# Side-chain swaps in an antibody Fv designed against a DUF86 domain-containing protein

The starting design was an antibody Fv modelled against a DUF86 domain-containing protein, across a loop and its neighbouring helices. All structures and outcomes here reflect a model's prediction of the interface rather than a laboratory measurement. Numbering is sequential along each chain.

Target sequence: MAKRILKFFISDILDAANKIENYVESIEDFDDFKNNEEKIDAIVRNFEIIGEAANNIPKEIKLKYPDINWRDMVTMRNILSHEYFQVALQVVWDTIKEDIPNIKLLMEHILKDLEDK

Starting design: VH: EVQLQESGPSLVKPSQTLSLTCSVTGVPIYDDYVNWIRKFPGNKFEYMGYIYLSTNIYYNPSLKSRISFTRDTSKNQFYLKLNSVTTEDTATYYCAIEGPIIWGAGTTVTVSS VL: DVVMTQSPVSLPVSLGDQASISCRSSQSLLFLNGEQGLHWFLQKPGQSPKLLIYKASKKASGVPDRFSGSGSGTDFTFKISRVEAEDLGVYFCFQGLFWPNTFGGGTKLEIK

A model of the two together, with the target as the first chain:
Amino acid sequence: MAKRILKFFISDILDAANKIENYVESIEDFDDFKNNEEKIDAIVRNFEIIGEAANNIPKEIKLKYPDINWRDMVTMRNILSHEYFQVALQVVWDTIKEDIPNIKLLMEHILKDLEDK
Amino acid sequence: EVQLQESGPSLVKPSQTLSLTCSVTGVPIYDDYVNWIRKFPGNKFEYMGYIYLSTNIYYNPSLKSRISFTRDTSKNQFYLKLNSVTTEDTATYYCAIEGPIIWGAGTTVTVSS
Amino acid sequence: DVVMTQSPVSLPVSLGDQASISCRSSQSLLFLNGEQGLHWFLQKPGQSPKLLIYKASKKASGVPDRFSGSGSGTDFTFKISRVEAEDLGVYFCFQGLFWPNTFGGGTKLEIK
């Protein structure tokens, strides 16, 4: 796979993760979060970007980074995707707090690896 | 074609642990919410809980001291354990994916001496 | 927990009749973009529940036009314009917005 294409997908994931963190920067807690419809919409769209970009990364590349839970990232495209089952906004909030910071660090690591090679 | 099948004992004695398996074919379980739901006699449903991602497990508070979920994505299975059962846990147990949209056939469990 | 109250508990009908089932929630089910976190299922004897209506008013794939849903906030209605034999069973409303997610007590649609 060409390094430029892989860098594109990794950068999309990192950019989306950064946007999510920026949207919640001024939000103190879940009660504040659940009432901010516009930010929630923007955040969900960026989770979808993370998931789609991760889905486009070839399996052979994912095997080079076995410590990364690529499956969880691909699944993020579905964080509110089941129109029939609207998972509580608590899941969105928990995913932001528990998963996004680690995704950022891992994507930054991959980008550094690609530049050293 | 997506199929879900519950398996486990049909009879469990009070105070024992109920263990059930959901086997899924046709779609990987890590792509979705995986869920347990039960139906008591008399048409009363209870949403027992679900897993989203590897780290987000949500239990119904009414069960959280007694219930645990695990999964084995390599076998495409997920599991329910319900500790210290009583006759009030007699129900038909369903697994589901896509939230409560695609259901297994259900397995009836009776808790009786 | 959000309490879902269905009425009636039993609804005897003749084939061809209109049927109407009410569901009331103890909290508003209004969600982002005006969507409602209220859904309707049918469970026929010996079968698993099947989704009929989602987000209060949208028909699931393959659901006949004679089924409809309406309502918002806390008050919801499910209707069958002309009941057919295949429609008999127990209808459940369900809210998916608040954890734990909860079902109504069911309405049995049966022939009088």

Heavy CDR-H1 and CDR-H2 lay along the target helix bearing Arg71, Asp72, Thr75 and Ile79, and CDR-H2 also reached target Val91 and Asp94. CDR-H3 and the light chain surrounded the target loop around Tyr84 and Phe85, while CDR-L1 extended to target Glu37. Each candidate was compared with the baseline, the best design up to that point.

## 1. Heavy Y50P

Heavy Y50P was predicted to leave binding about the same. In CDR-H2, the tyrosine had rested against target Val91, whereas proline made no lasting contact. New hydrogen bonds elsewhere, including heavy Glu98 to target His82, may have offset the loss. The baseline stood.

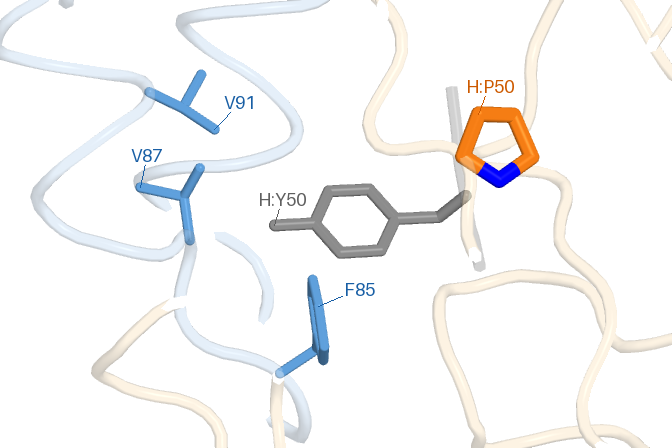
Heavy Y50P near target Phe85, Val87 and Val91, with the old side chain gray, the new one orange and target residues blue. Each close-up shows one of several predicted models, with close polar atoms joined by dashes; a bond that most other predictions lack is treated as absent in the text.

## 2. Heavy Y52F

Heavy Y52F was predicted to improve binding and became the baseline. This CDR-H2 tyrosine had hydrogen-bonded to the backbone of target Thr75 while contacting Thr75, Ile79 and Val91. Phenylalanine gave up the bond, kept the packing and added target Asn78. A largely nonpolar patch probably suited a ring with no hydroxyl to bury.

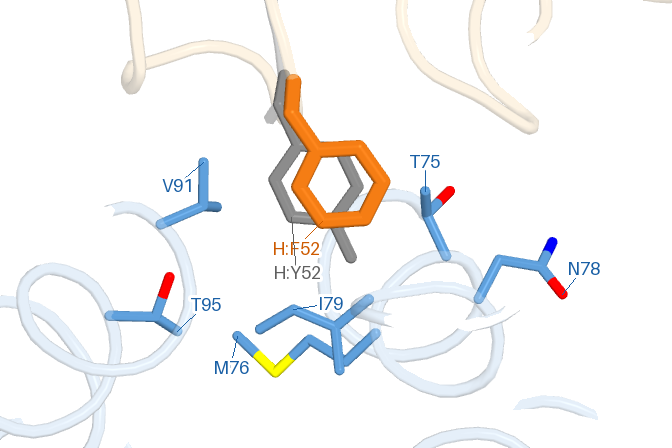
Heavy Y52F among target Thr75, Asn78, Ile79 and Val91.

## 3. Heavy E98F / light N101Y

For heavy E98F / light N101Y, the prediction was sharply impaired binding. Heavy Glu98 in CDR-H3 had lain against target His82, and light Asn101 in CDR-L3 had grazed target Val87. The candidate could not be placed reliably and was dropped. The added rings may have crowded the target loop, but neither swap was isolated.

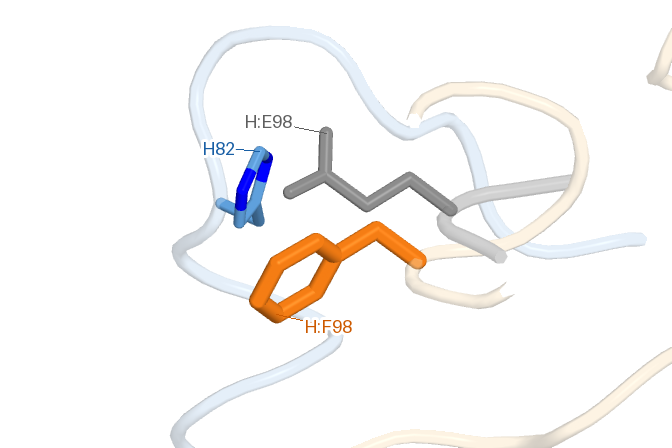
Heavy E98F beside target His82.

## 4. Heavy E98Y / light G96L

Heavy E98Y / light G96L was predicted to impair binding, so the baseline remained. Heavy residue 98 moved from target His82 to Phe85. In CDR-L3, light Gly96 had shared a main-chain hydrogen bond with target Val87, whereas leucine only brushed the loop. The Fv shifted and CDR-H1 lost hydrogen bonds, suggesting that the added bulk fitted poorly.

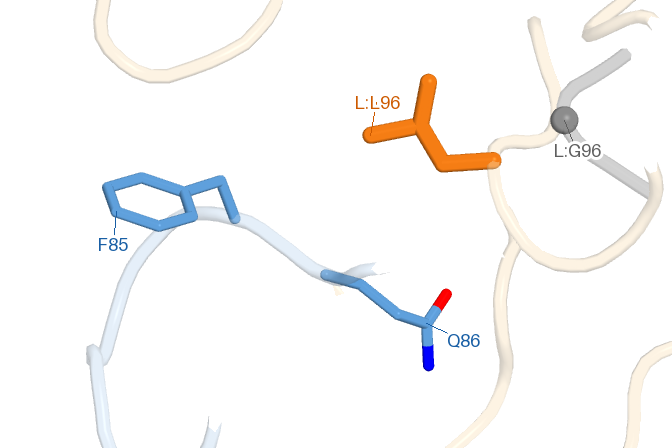
Light G96L near target Phe85 and Gln86.

## 5. Heavy F52H/L53I/N56T

Heavy F52H/L53I/N56T was predicted to impair binding severely and was discarded. In CDR-H2, heavy Phe52 had covered target Ile79 and Val91, Leu53 had met target Asp72, Thr75 and Met76, and Asn56 had made little contact. No dependable pose emerged. Polar histidine or β-branched isoleucine could have disturbed the packing, though the cause was unresolved.

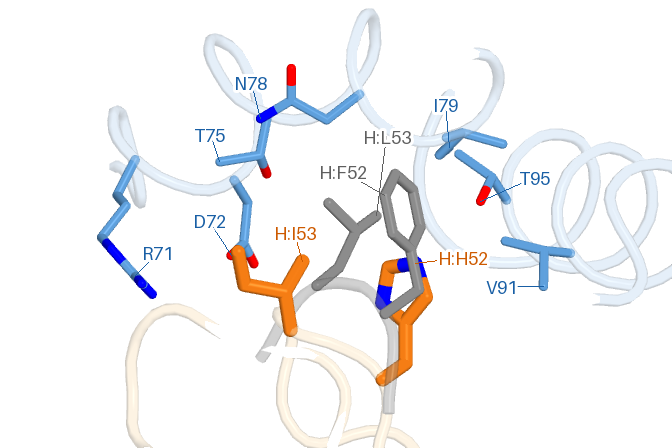
Heavy F52H/L53I near target Asp72, Thr75, Ile79 and Val91.

## 6. Light F31Y

Predicted binding hardly changed with light F31Y, and the baseline was kept. In CDR-L1, phenylalanine had touched target Gln86 and Leu89. Tyrosine retained only Gln86, and its hydroxyl formed no hydrogen bond with the target.

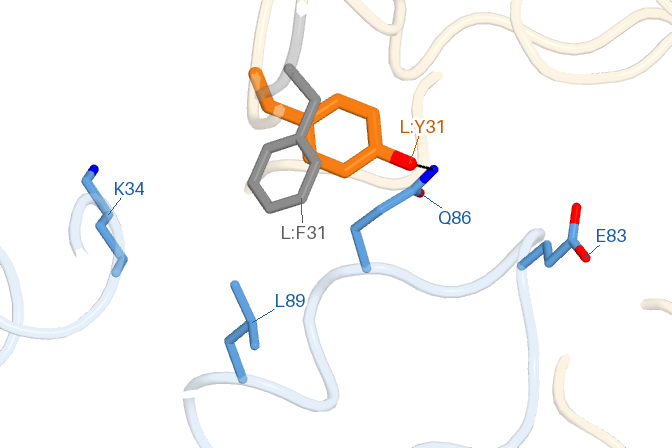
Light F31Y beside target Gln86 and Leu89.

## 7. Heavy S54D

Heavy S54D was predicted to impair binding and was not retained. The CDR-H2 serine had hydrogen-bonded to target Asn69 and Asp72. Aspartate kept the Asn69 bond and its own backbone bond to Asp72, but set a negative charge beside that acid. Repulsion probably outweighed a new salt bridge from heavy Arg71 to target Asp72.

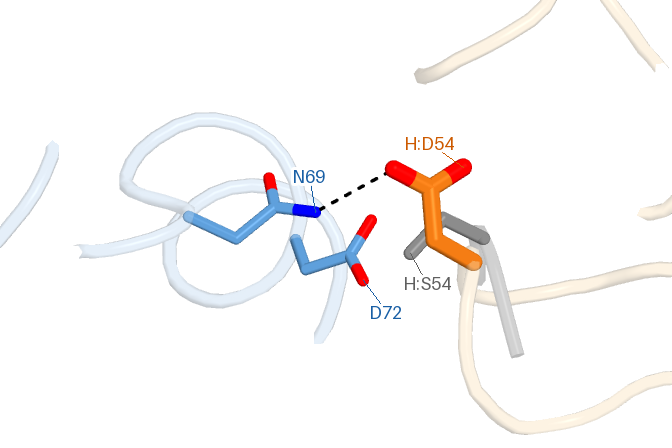
Heavy S54D beside target Asn69 and Asp72.

## 8. Heavy Y30K/Y58F / light Y54F

A large loss in predicted binding followed heavy Y30K/Y58F / light Y54F, which was set aside. Heavy Tyr30 had leaned on target Arg71, heavy Tyr58 had contacted target Val91 and hydrogen-bonded to Asp94, and light framework Tyr54 had met target Tyr84. The candidate had no trustworthy placement. Lysine near an arginine and loss of the hydroxyl facing Asp94 were both plausible causes.

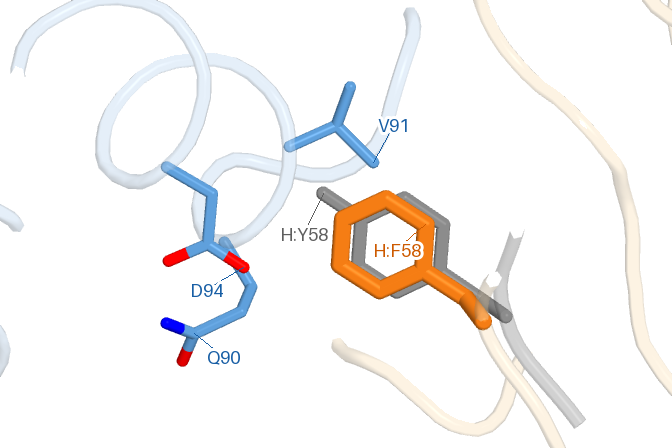
Heavy Y58F near target Gln90, Val91 and Asp94.

## 9. Heavy Y33W / light G96I

Heavy Y33W / light G96I was predicted to impair binding, leaving the baseline in place. In CDR-H1, tryptophan contacted target Phe85, Val87 and Val91 but lost the tyrosine's hydrogen bond to the target Ile79 backbone. Light Ile96 touched target Gln86 and lacked the glycine's main-chain bond to Val87. Extra packing apparently did not repay these losses.

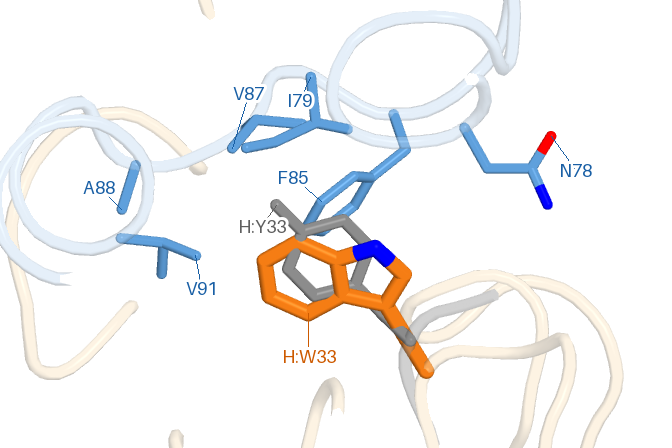
Heavy Y33W among target Ile79, Phe85, Val87 and Val91.

## 10. Heavy Y33L/N56R

Heavy Y33L/N56R was predicted to improve binding and was adopted as the baseline. Leucine lay against target Val87, giving up the tyrosine's contacts with Ile79 and Val91. Where heavy Asn56 had scarcely reached the target, arginine hydrogen-bonded to Thr95 and formed salt bridges with Glu98 and Asp99. Heavy Tyr50 also gained a bond to the target Ala88 backbone. Charge pairing was an attractive explanation, but the swaps were not tested separately.

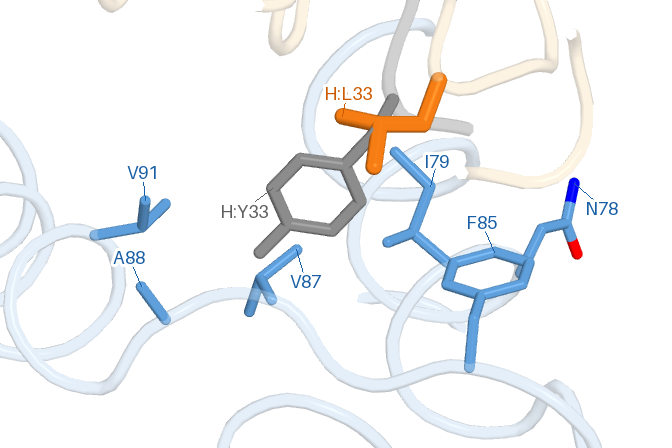
Heavy Y33L among target Ile79, Phe85, Val87 and Val91.

## 11. Heavy L33R

With heavy L33R, binding was predicted to weaken, and leucine stayed. Arginine contacted target Ile79 instead of Val87 and formed no salt bridge, while heavy Tyr50 lost its bond to target Ala88. An unpaired charge probably suited this hydrophobic site poorly.

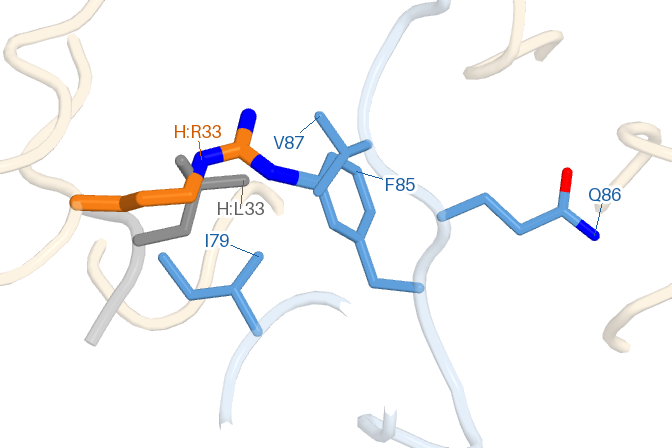
Heavy L33R near target Ile79, Phe85 and Val87.

## 12. Light L97V

Light L97V made no appreciable difference to predicted binding and was not carried forward. Like leucine, valine at this CDR-L3 position touched target Leu89 and shared a main-chain hydrogen bond with it, an interaction that needs no particular side chain.

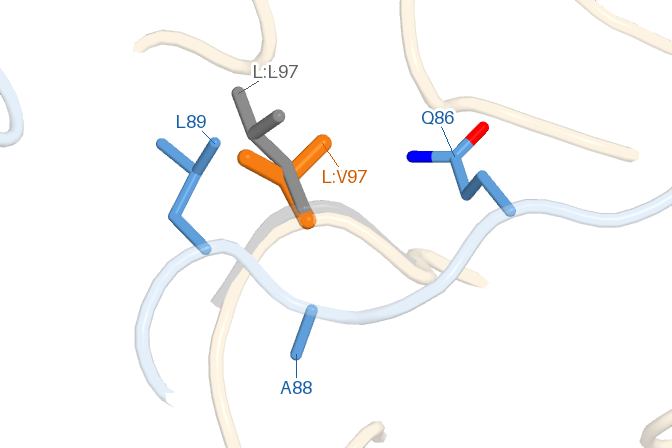
Light L97V near target Gln86, Ala88 and Leu89.

## 13. Heavy L33G/I101V

Heavy L33G/I101V was predicted to impair binding, and the baseline held. Glycine lost the leucine's contact with target Val87 and only skimmed Ile79. In CDR-H3, valine kept the isoleucine's contact with target Tyr84 and added Phe85. A gap at heavy position 33 seemed the likelier cause, although neither swap was made alone.

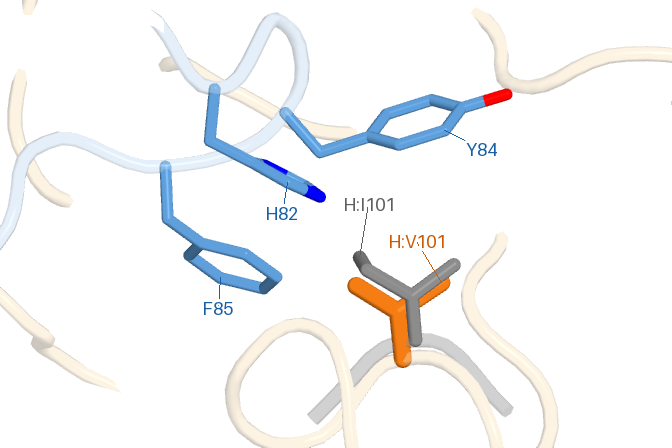
Heavy I101V near target His82, Tyr84 and Phe85.

## 14. Light F31Y/L32G/A60F

Light F31Y/L32G/A60F was predicted to improve binding, giving a new baseline. Light residue 31 moved from target Leu89 to hydrogen-bond with Gln86, and Gly32 surrendered the leucine's packing against target Ile40 and Asp41. In CDR-L2, Phe60 met target Tyr84, which alanine had hardly reached. Heavy Pro100 and light Phe94 also gained contact with target Phe85. Better enclosure of these aromatic residues may have helped. F31Y alone had been neutral on an earlier baseline, and no single swap could be credited.

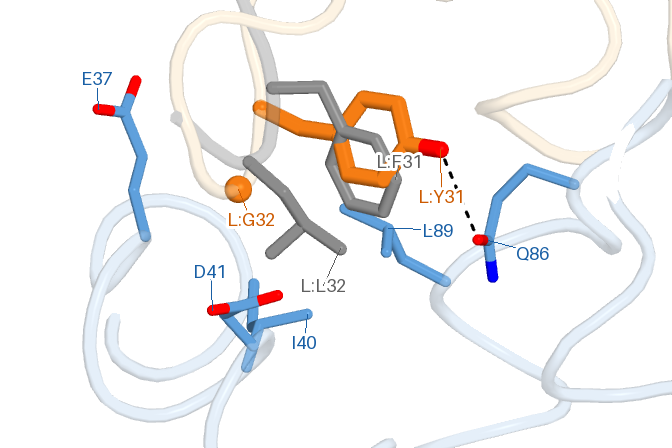
Light F31Y/L32G near target Glu37, Ile40, Asp41, Gln86 and Leu89.

## 15. Heavy Y58S

Heavy Y58S was predicted to impair binding greatly and was rejected. The CDR-H2 tyrosine had covered target Val91 and hydrogen-bonded to Asp94. Serine, evidently too short, did neither, and heavy Arg56 also lost its bond to target Thr95.

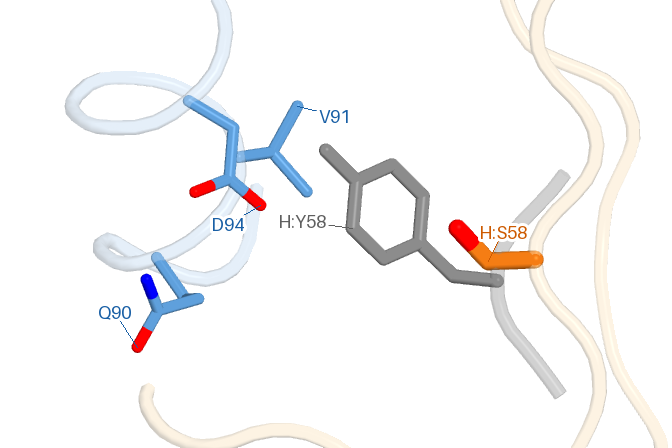
Heavy Y58S near target Gln90, Val91 and Asp94.

## 16. Light L97P

Predicted binding stayed level with light L97P, so the baseline was unchanged. Proline lost the side-chain contact with target Leu89 but preserved the main-chain hydrogen bond. As with valine, this suggested that the side chain mattered little.

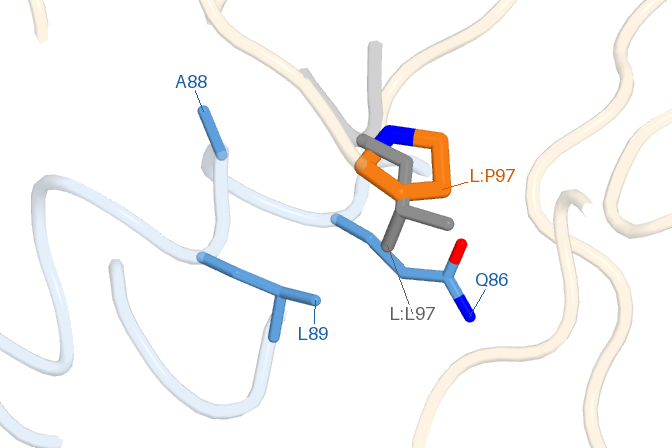
Light L97P near target Gln86, Ala88 and Leu89.

## Final design and the target's preferences

Candidate 14 was the best overall, carrying heavy Y33L/Y52F/N56R and light F31Y/L32G/A60F. Its interface was modelled confidently, and it was predicted to bind far better than the starting design.

Final design: VH: EVQLQESGPSLVKPSQTLSLTCSVTGVPIYDDLVNWIRKFPGNKFEYMGYIFLSTRIYYNPSLKSRISFTRDTSKNQFYLKLNSVTTEDTATYYCAIEGPIIWGAGTTVTVSS VL: DVVMTQSPVSLPVSLGDQASISCRSSQSLLYGNGEQGLHWFLQKPGQSPKLLIYKASKKFSGVPDRFSGSGSGTDFTFKISRVEAEDLGVYFCFQGLFWPNTFGGGTKLEIK

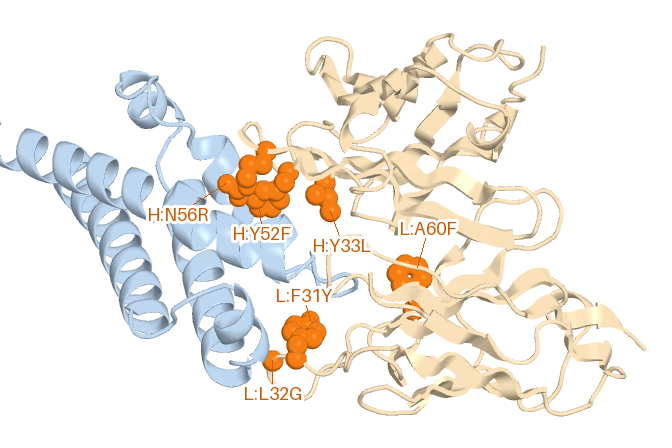
The final complex, with the target pale blue, the binder pale orange and side chains that differ from the start as orange spheres.

Single swaps gave the firmest guidance. The predictions favored phenylalanine at heavy 52 against target Ile79 and Val91, tyrosine at heavy 58 spanning target Val91 and Asp94, and neutral serine at heavy 54 beside target Asn69 and Asp72. At heavy 33, they preferred hydrophobic leucine to arginine. Heavy 50 and light 97 tolerated the replacements tried.

Combined swaps pointed more tentatively to arginine at heavy 56 facing target Glu98 and Asp99, an aromatic ring at light 60 against target Tyr84, and tyrosine with glycine at light 31 and 32.

The predictions argued against an acid beside target Asp72, an unpaired charge at heavy 33 and a short side chain at heavy 58. Less certainly, they disfavored rings at heavy 98 and bulky replacements for light Gly96, where the Fv closely approached the target loop.